Q: What surface of the target does the binder cover?

A: An arginine-rich patch of helices, strands and loops on a helix-turn-helix transcriptional regulator from Mycobacteriales. All structures and changes in binding here come from computation, not measurement.

Q: The target sequence is: MRWLDVSTENCSVQAALDVVGAKWSMLVIREMFNGVHRFDEMQQHVGISEAVLSRRLRELQDAGLVESIQYREPGMRTRREYRLTAAGLDLFPVLIALLNWGDKHRAPVGGGSWQVRHRDCGEQVAAVVACPAHPGVALDHRDTVTNAGPTAVGTSNRSSDCQIES

The starting binder is: MSEEEKRKEIKEELEGTYDDPNITVEKISEEERFDEEGYTVIKYEVRDKNGNVIKTLWLLLDPEGEIFAHSSSLSEVIEVVIEDIENA

Predicted starting complex, target first:
Amino acid sequence: MRWLDVSTENCSVQAALDVVGAKWSMLVIREMFNGVHRFDEMQQHVGISEAVLSRRLRELQDAGLVESIQYREPGMRTRREYRLTAAGLDLFPVLIALLNWGDKHRAPVGGGSWQVRHRDCGEQVAAVVACPAHPGVALDHRDTVTNAGPTAVGTSNRSSDCQIES
Amino acid sequence: MSEEEKRKEIKEELEGTYDDPNITVEKISEEERFDEEGYTVIKYEVRDKNGNVIKTLWLLLDPEGEIFAHSSSLSEVIEVVIEDIENA
């Protein structure tokens, strides 16, 4: 089956982008990975309007990637914090891949503004593509093949050549 | 969503006002905007114990009555609705 014979209707990449494809969505997620959980701190640090931030947080909550919780320290007022769910935490490799690409292709001379390093050895982390059966071997696109998955459907723009001759 | 639930959400969004019995949240206006789309814009004023307005907040509800966005700026709320309509 050719790639063009398969509709993109059930594409998982498209489904992910429907949730996190807006510019601000991954930047808001970045803040939570870095311990920023309060609305006003996110708003100021990202430089995003209140309306856009409130909308992105609602979208991420509706998608099950973010939850709000009530947080209270002894002697302090209760306040709302936003935190990543298990599904939200699974976006960490995506965030690192974006950072790696941005550092390579879009960073100012001398490097990007921040680094994510391995806690134990201090090396900068990298997002790599690997085969589970061959750990330790990084792959590129030439090492892969794409096949139709279990929810693939045919594209509606496929011509019916037999209908032309009738 | 009830009005009490909306007022509770507003207090929870405001740092330092949650659980303060001296802070009140008063609905000032409610209007349906973008009649073809059915969004609702609600203005709230947050007041201290002396009745002074310490914050104004605009709450935006979608056609299903769920919170869509909020801001201290009406123009930001309107802009988010316009963007959502144009991308629908």
């Amino acid at each position: 089956m050719r790639w063009l014979d398969v509709s993109t209707e059930n594409c998982s990449v498209q489904a992910a982008l429907d949730v996190v494809g807006a510019k601000w969505s991954m930047l808001v997620i970045r803040e939570m990975f870095n311990g920023v959980h309060r609305f006003d701190e996110m708003q100021q640090h990202v430089g995003i309007s209140e309306a856009v931030l409130s909308r992105r947080l609602r979208e991420l909550q509706d998608a099950g990637l973010v939850e709000s919780i009530q947080y209270r320290e002894p002697g302090m007022r209760t306040r709302r914090e936003y935190r990543l769910t298990a599904a939200g935490l699974d976006l960490f490799p995506v965030l690192i891949a974006l950072l790696n690409w941005g550092d390579k292709h879009r960073a100012p001379v001398g490097g990007g503004s921040w680094q994510v390093r391995h806690r134990d050895c201090g090396e900068q982390v990298a997002a790599v593509v690997a085969c589970p059966a061959h750990p330790g071997v990084a792959l590129d696109h030439r090492d892969t093949v794409t096949n139709a998955g279990p929810t693939a459907v045919g594209t509606s723009n496929r011509s019916s050549d037999c209908q032309i001759e009738s | 969503m009830s009005e009490e639930e909306k007022r509770k959400e507003i207090k929870e969004e405001l740092e330092g006002t949650y659980d303060d019995p001296n802070i009140t949240v008063e609905k000032i206006s409610e209007e349906e905007r973008f009649d073809e789309e059915g969004y609702t814009v609600i203005k709230y004023e947050v007041r201290d114990k002396n009745g002074n307005v310490i914050k104004t907040l605009w709450l935006l509800l979608d056609p299903e009555g769920e919170i869509f966005a909020h801001s201290s700026s009406l123009s930001e709320v309107i802009e988010v609705v316009i963007e959502d309509i144009e991308n629908a």

How do they meet?

A: Glutamates on the binder's first helix pair with the target's Arg38 and Arg80. Its fourth strand, the following loop and its second helix lie against the target's Phe39 and the stretch from Ser49 to Arg55. Each mutant is compared with the parent, the best design so far.

Q: What does K6L+Y18L+A69H+H70Q do to the binder?

A: It is predicted to bind worse, and cannot be placed reliably on the target. In the parent, Tyr18 rests against the target's Thr78, His70 against Phe39 and Ser54, and Ala69 lies close by; Lys6 has no lasting contact. Losing either ring or crowding position 69 could be responsible.

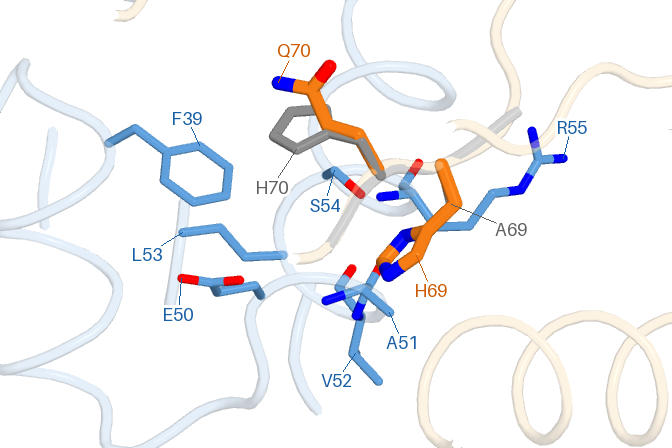
H70Q and A69H overlaid on the parent's pose near the target's Phe39, Ala51 and Ser54, with old side chains gray, new ones orange and target residues blue. In every panel, a dashed line is a polar contact in that particular model; the text goes by what most predictions agree on, which may be fewer bonds.

Q: And G16M+Y18G+H70Q+S71K?

A: This mutant is inferior by the score, also without a dependable pose. It removes the same rings, enlarges Gly16 near the target's Arg77, and replaces Ser71, which hydrogen-bonds to the target's Glu50. No single change can be blamed.

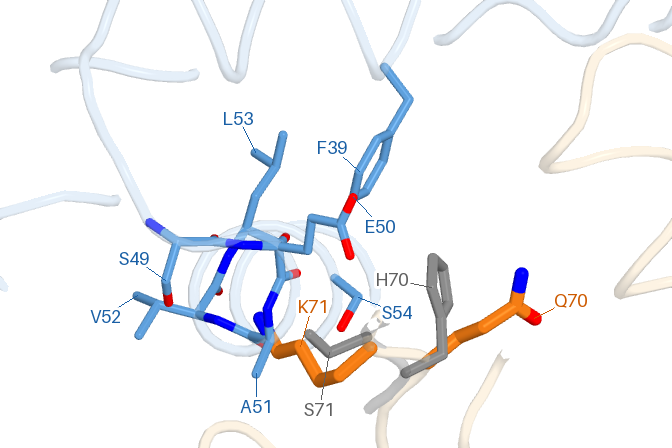
H70Q and S71K overlaid on the parent's pose beside the target's Phe39, Glu50 and Ser54.

Q: What about A69G alone?

A: Predicted binding is worse, and the placement becomes uncertain. Ala69 only grazes the target's Ala51, Ser54 and Arg55, so contacts explain little. Glycine may loosen the binder's fourth strand.

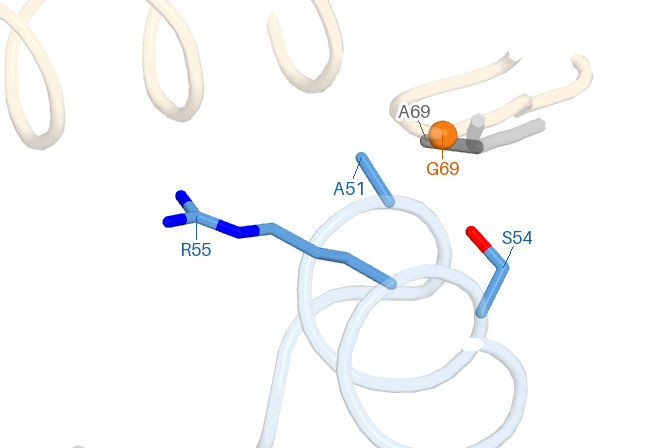
A69G beside the target's Ala51, Ser54 and Arg55.

Q: How does E76S, in the second helix, fare?

A: It is predicted to bind worse, with no trustworthy pose. Glu76 lies against the target's Ser49 and hydrogen-bonds to the backbone of Glu50 and Ala51, at the start of a helix. A carboxylate suits such a spot, even with Glu50's like charge nearby, and serine is probably too short to substitute.

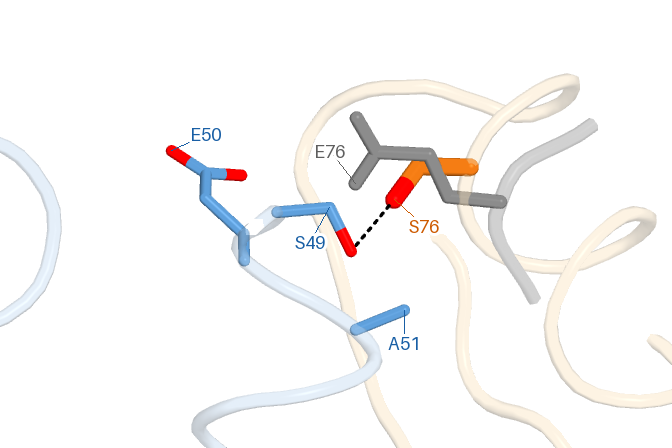
E76S near the target's Ser49, Glu50 and Ala51.

Q: What happens with I67S+F68M+S71V+S72D?

A: By the score it is inferior, and its position is unresolved. In the parent, Ile67 brushes the target's Arg58, Phe68 leans on Arg55, and both serines hydrogen-bond to Glu50. Valine lacks a hydroxyl and aspartate could repel Glu50, but the effects cannot be separated.

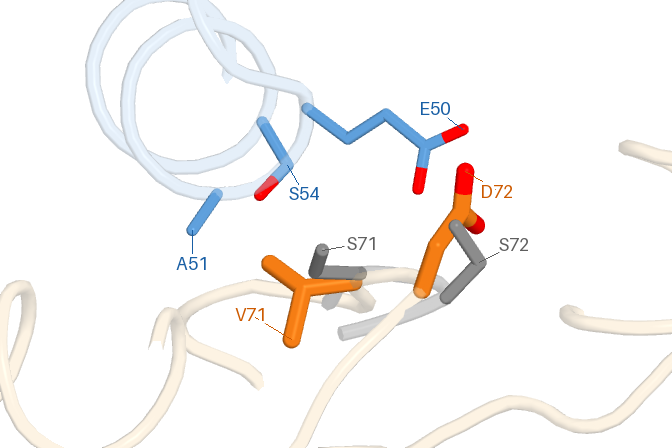
S71V and S72D overlaid on the parent's pose near the target's Glu50, Ala51 and Ser54.

Q: And G16E, in the first helix?

A: It is predicted to bind far better and becomes the parent. Gly16 only skimmed the target's Arg77. Glu16 fits against the target's Gln70, Thr78, Arg79 and Arg80, hydrogen-bonds to Gln70, and holds Arg80 through both a salt bridge and a backbone hydrogen bond. A long acidic side chain seems well matched to this basic patch.

The pose also shifts. The binder's Glu9 and Glu12 release Arg80, while its Glu13 pairs with the target's Arg58 and its Asp19 with Arg38 and Arg79.

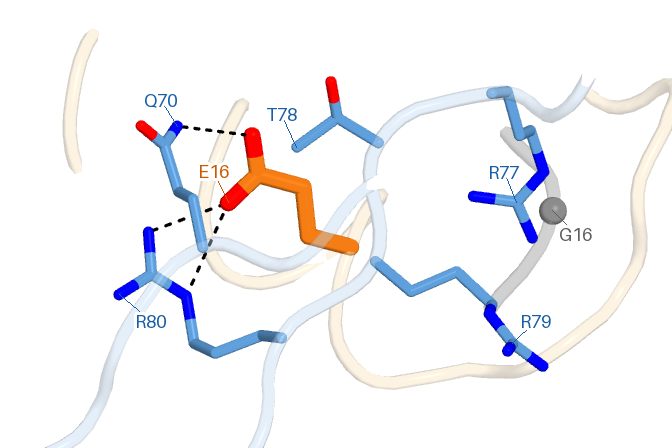
G16E among the target's Gln70, Thr78, Arg79 and Arg80, with the old binder overlaid on the new pose.

Q: What does H70F do on that parent?

A: It is superior by the score and is carried forward. Like histidine, Phe70 sits against the target's Phe39 and Ser54, and it adds a backbone hydrogen bond with Ala51. The less polar ring probably suits Phe39 better. The binder's Tyr18 now also meets Phe39 and hydrogen-bonds to the target's Glu50, and its Glu15 pairs with Arg77.

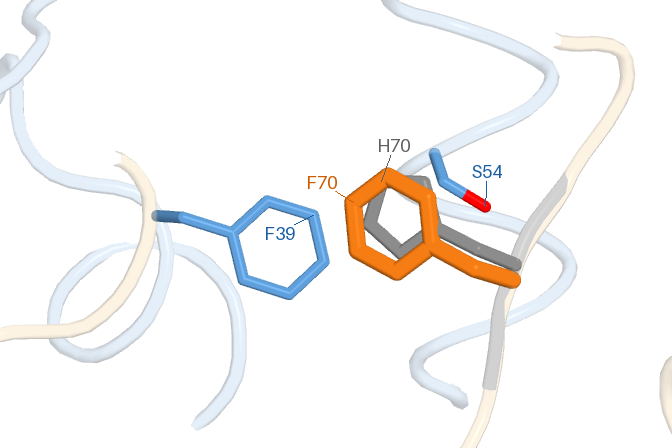
H70F beside the target's Phe39 and Ser54.

Q: How about I23L?

A: The mutant is predicted to bind worse. Either residue makes the same backbone hydrogen bond from this binder loop to the target's Arg77, so the contacts do not explain the difference.

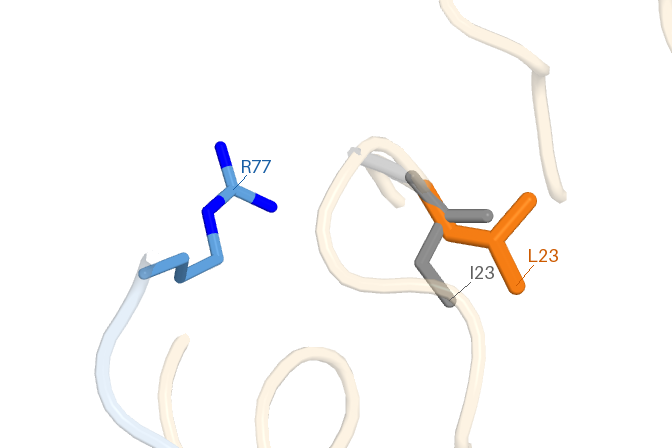
I23L near the target's Arg77.

Q: What comes of E36F+E45K+K49E+D62S?

A: This one is predicted to bind better, and all four changes enter the parent. None of these strand and loop positions holds a lasting contact with the target, before or after. Elsewhere, the binder's Tyr18 settles against the target's Glu50, Ala69 against Ala51, and Asp20 makes a backbone hydrogen bond to Arg77, while Glu15 loses its salt bridge. The effect is presumably indirect, and no one change can take the credit.

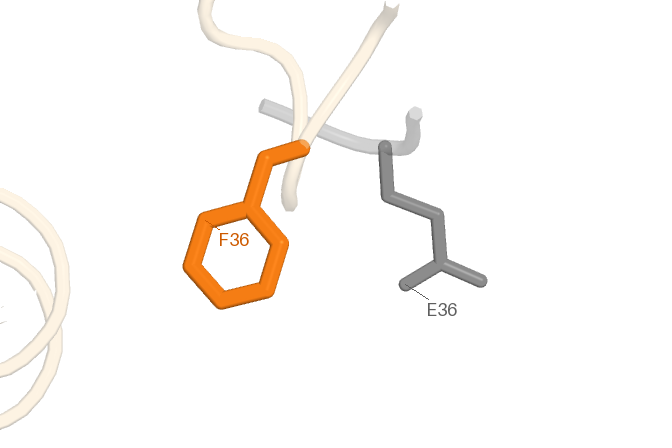
E36F with the old binder overlaid on the new pose and no target residue close enough to draw.

Q: And E16M+Y18P+F70Q+V80N?

A: It is far inferior by the score, with no credible placement. The binder gives up the charge that pairs with the target's Arg80 and both rings beside Phe39. Polar asparagine also replaces Val80, which nestles against the target's Ala51, Val52 and Arg55. Any of these could be costly.

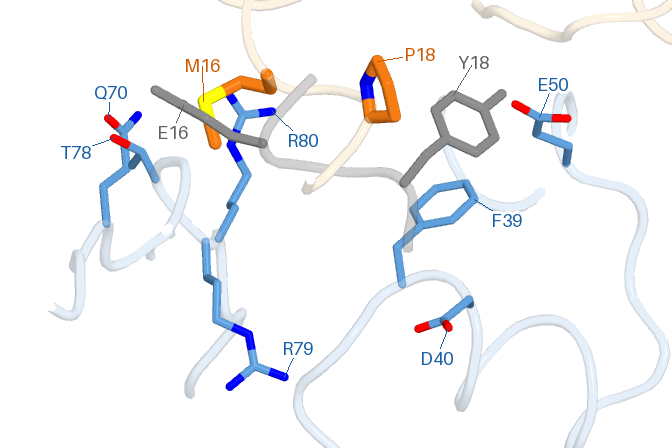
E16M and Y18P near the target's Phe39, Glu50, Gln70 and Arg80.

Q: What about E13D+E16K+A69S+F70W?

A: Predicted binding is far worse. Lys16 keeps the hydrogen bonds to the target's Gln70 and Arg80, but puts a positive charge where the salt bridge was. Asp13 pairs with the target's Arg80 instead of Arg58, Ser69 hydrogen-bonds to Ala51 and Ser54, and Trp70 retains phenylalanine's contacts. The binder's Tyr18 also leaves Phe39. Charge reversal is a plausible cause, though it is not isolated.

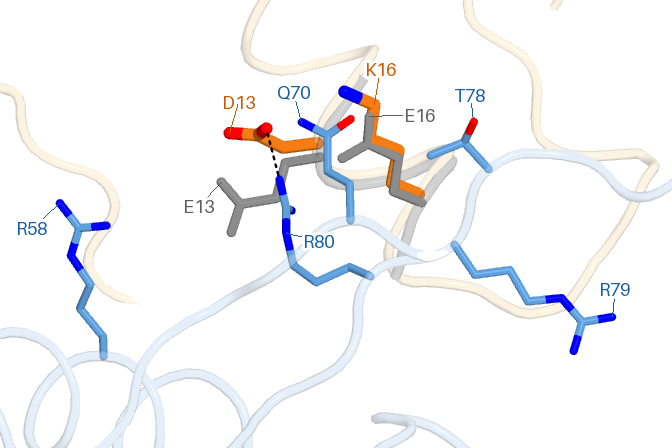
E16K and E13D near the target's Arg58, Gln70 and Arg80.

Q: How does Y18G do by itself?

A: It is predicted to bind far worse. Tyr18 lies against the target's Phe39 and Glu50, hydrogen-bonds to Glu50, and makes a backbone hydrogen bond to Arg79. Glycine merely brushes Arg38, Thr78 and Arg79, and the binder's nearby acids rearrange their contacts. The tyrosine probably both fills this space and steadies its loop.

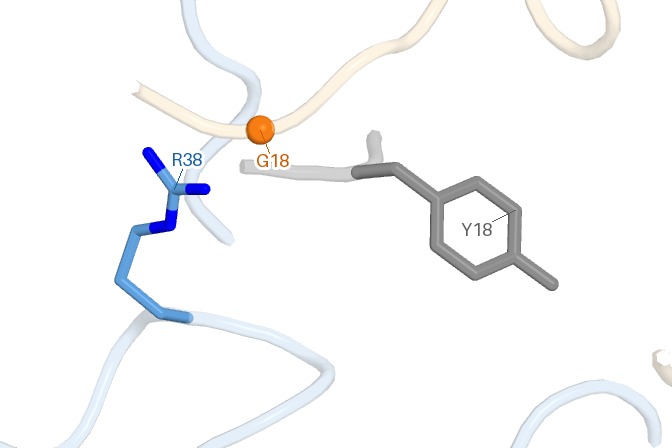
Y18G near the target's Arg38, with the old binder overlaid on the new pose.

Q: And F70Q by itself?

A: By the score, it is far inferior. The binder's new glutamine keeps the backbone hydrogen bonds to the target's Ala51 and Ser54 but loses touch with Phe39. Since phenylalanine also outdoes histidine, nonpolar contact with Phe39 appears to matter most here.

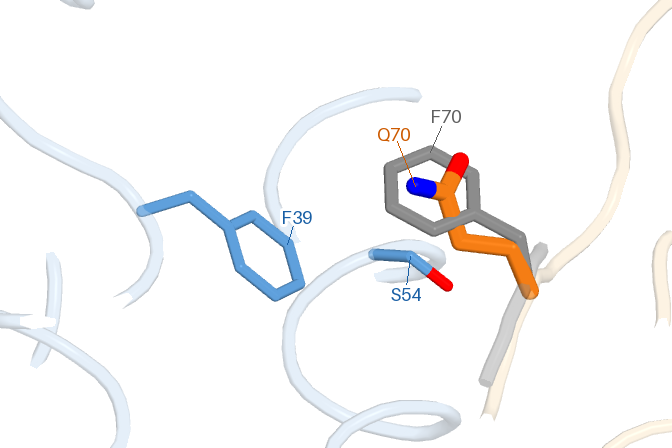
F70Q beside the target's Phe39 and Ser54.

Q: What does T17M+A69N+E76Y+V80H give?

A: A mutant predicted to bind far worse, whose pose is uncertain. In the parent, Thr17 touches the target's Phe39, while Ala69, Glu76 and Val80 cluster around Ala51. Every replacement is larger, so crowding is possible, as is a cost from losing Glu76's carboxylate.

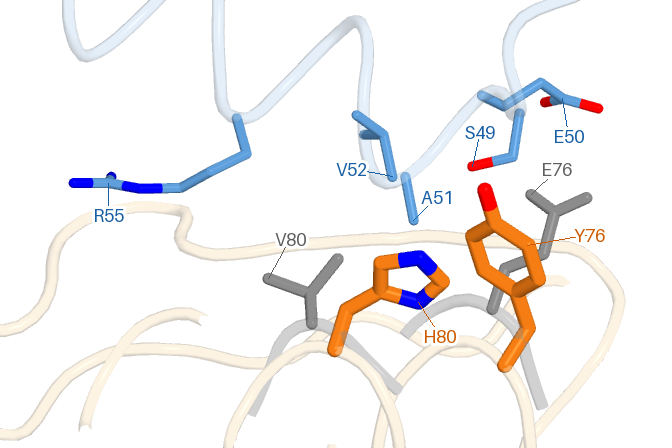
E76Y and V80H overlaid on the parent's pose near the target's Ser49, Ala51, Val52 and Arg55.

Q: How about E13Y+E16M+A69G+F70Q?

A: It is far inferior by the score and finds no reliable position. It removes the acids that pair with the target's Arg58 and Arg80. It also includes A69G and F70Q, each unfavorable alone, so it says little about positions 13 and 16 individually.

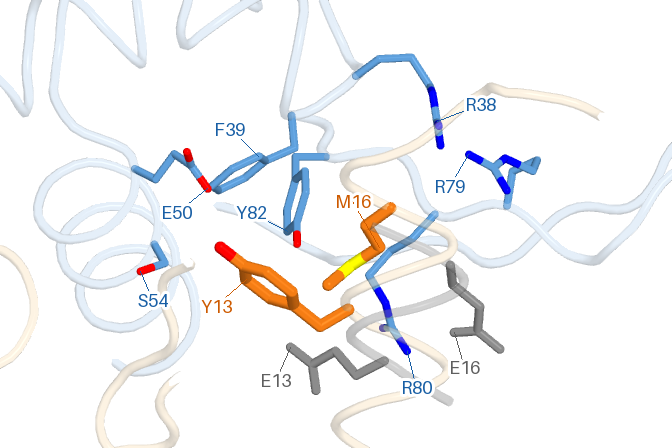
E16M and E13Y overlaid on the parent's pose near the target's Arg38, Arg79, Arg80 and Tyr82.

Q: And V77A, in the second helix?

A: It is predicted to bind about as well, and the parent stays. Valine and alanine both only graze the target's Ala51. The binder's Ala69 loses its contact with Ala51, and Glu76 its hydrogen bonds to the target's backbone, which cautions against treating those contacts as indispensable.

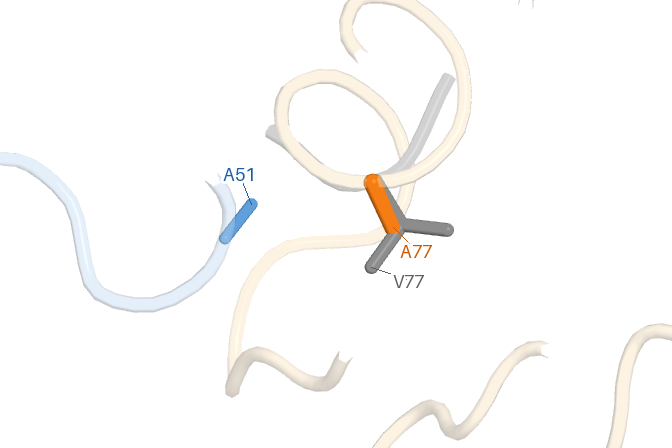
V77A near the target's Ala51.

Q: What happens with D19Q+F70L+S71K+E76P?

A: The prediction is for far worse binding, without a convincing pose. Neutral glutamine cannot keep Asp19's salt bridges to the target's Arg38 and Arg79. Leucine removes the ring beside Phe39, lysine adds bulk by Glu50 and Ala51, and proline replaces the acid near Ser49. Their shares of the loss are unknown.

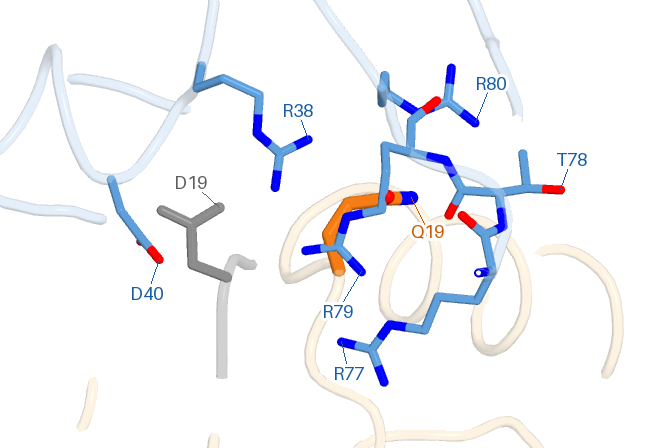
D19Q overlaid on the parent's pose near the target's Arg38, Asp40 and Arg79.

Q: And Y18R?

A: This mutant is predicted to bind far worse. Arg18 still touches the target's Phe39 and gains a backbone hydrogen bond to Arg38, but loses tyrosine's links to Glu50 and Arg79. Together with the glycine result, this suggests that tyrosine's particular fit matters, beyond simply reaching Phe39. A positive charge may also sit poorly among the target's arginines.

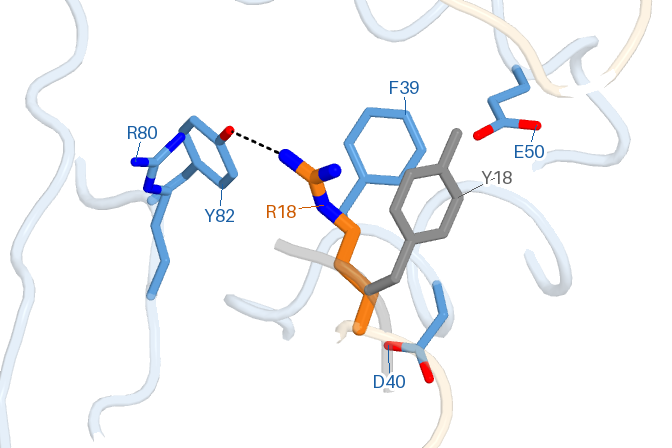
Y18R near the target's Phe39, Asp40 and Glu50.

Q: Which design is best overall?

A: The one carrying G16E+E36F+E45K+K49E+D62S+H70F. It is predicted to bind far better than the starting design, with a confidently modelled interface.

Its sequence is: MSEEEKRKEIKEELEETYDDPNITVEKISEEERFDFEGYTVIKYKVRDENGNVIKTLWLLLSPEGEIFAFSSSLSEVIEVVIEDIENA

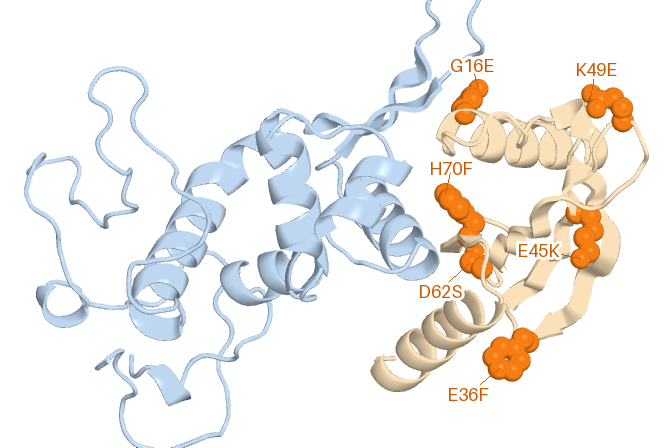
The final complex, with the target pale blue, the binder pale orange and side chains that differ from the start as orange spheres.

Q: What does this target want from a binder?

A: The predictions favor acids facing its arginines and aromatic rings around its Phe39. The clearest evidence is for three binder positions: glutamate at 16 to engage the target's Gln70 and Arg80, tyrosine at 18 to span Phe39 and Glu50, and phenylalanine at 70 against Phe39 and Ser54.

Single changes also favor keeping the binder's Ala69, Glu76 and Ile23, while position 77 tolerates alanine. The binder's Glu13 and Asp19 supply further salt bridges, Ser71 and Ser72 meet the target's Glu50, and Val80 covers Ala51 and Val52, though these are only changed in groups.

The predictions argue against glycine at 18 or 69, arginine at 18, glutamine at 70 and serine at 76. Less certainly, they discourage a positive charge at 16 and extra bulk around the target's Ala51.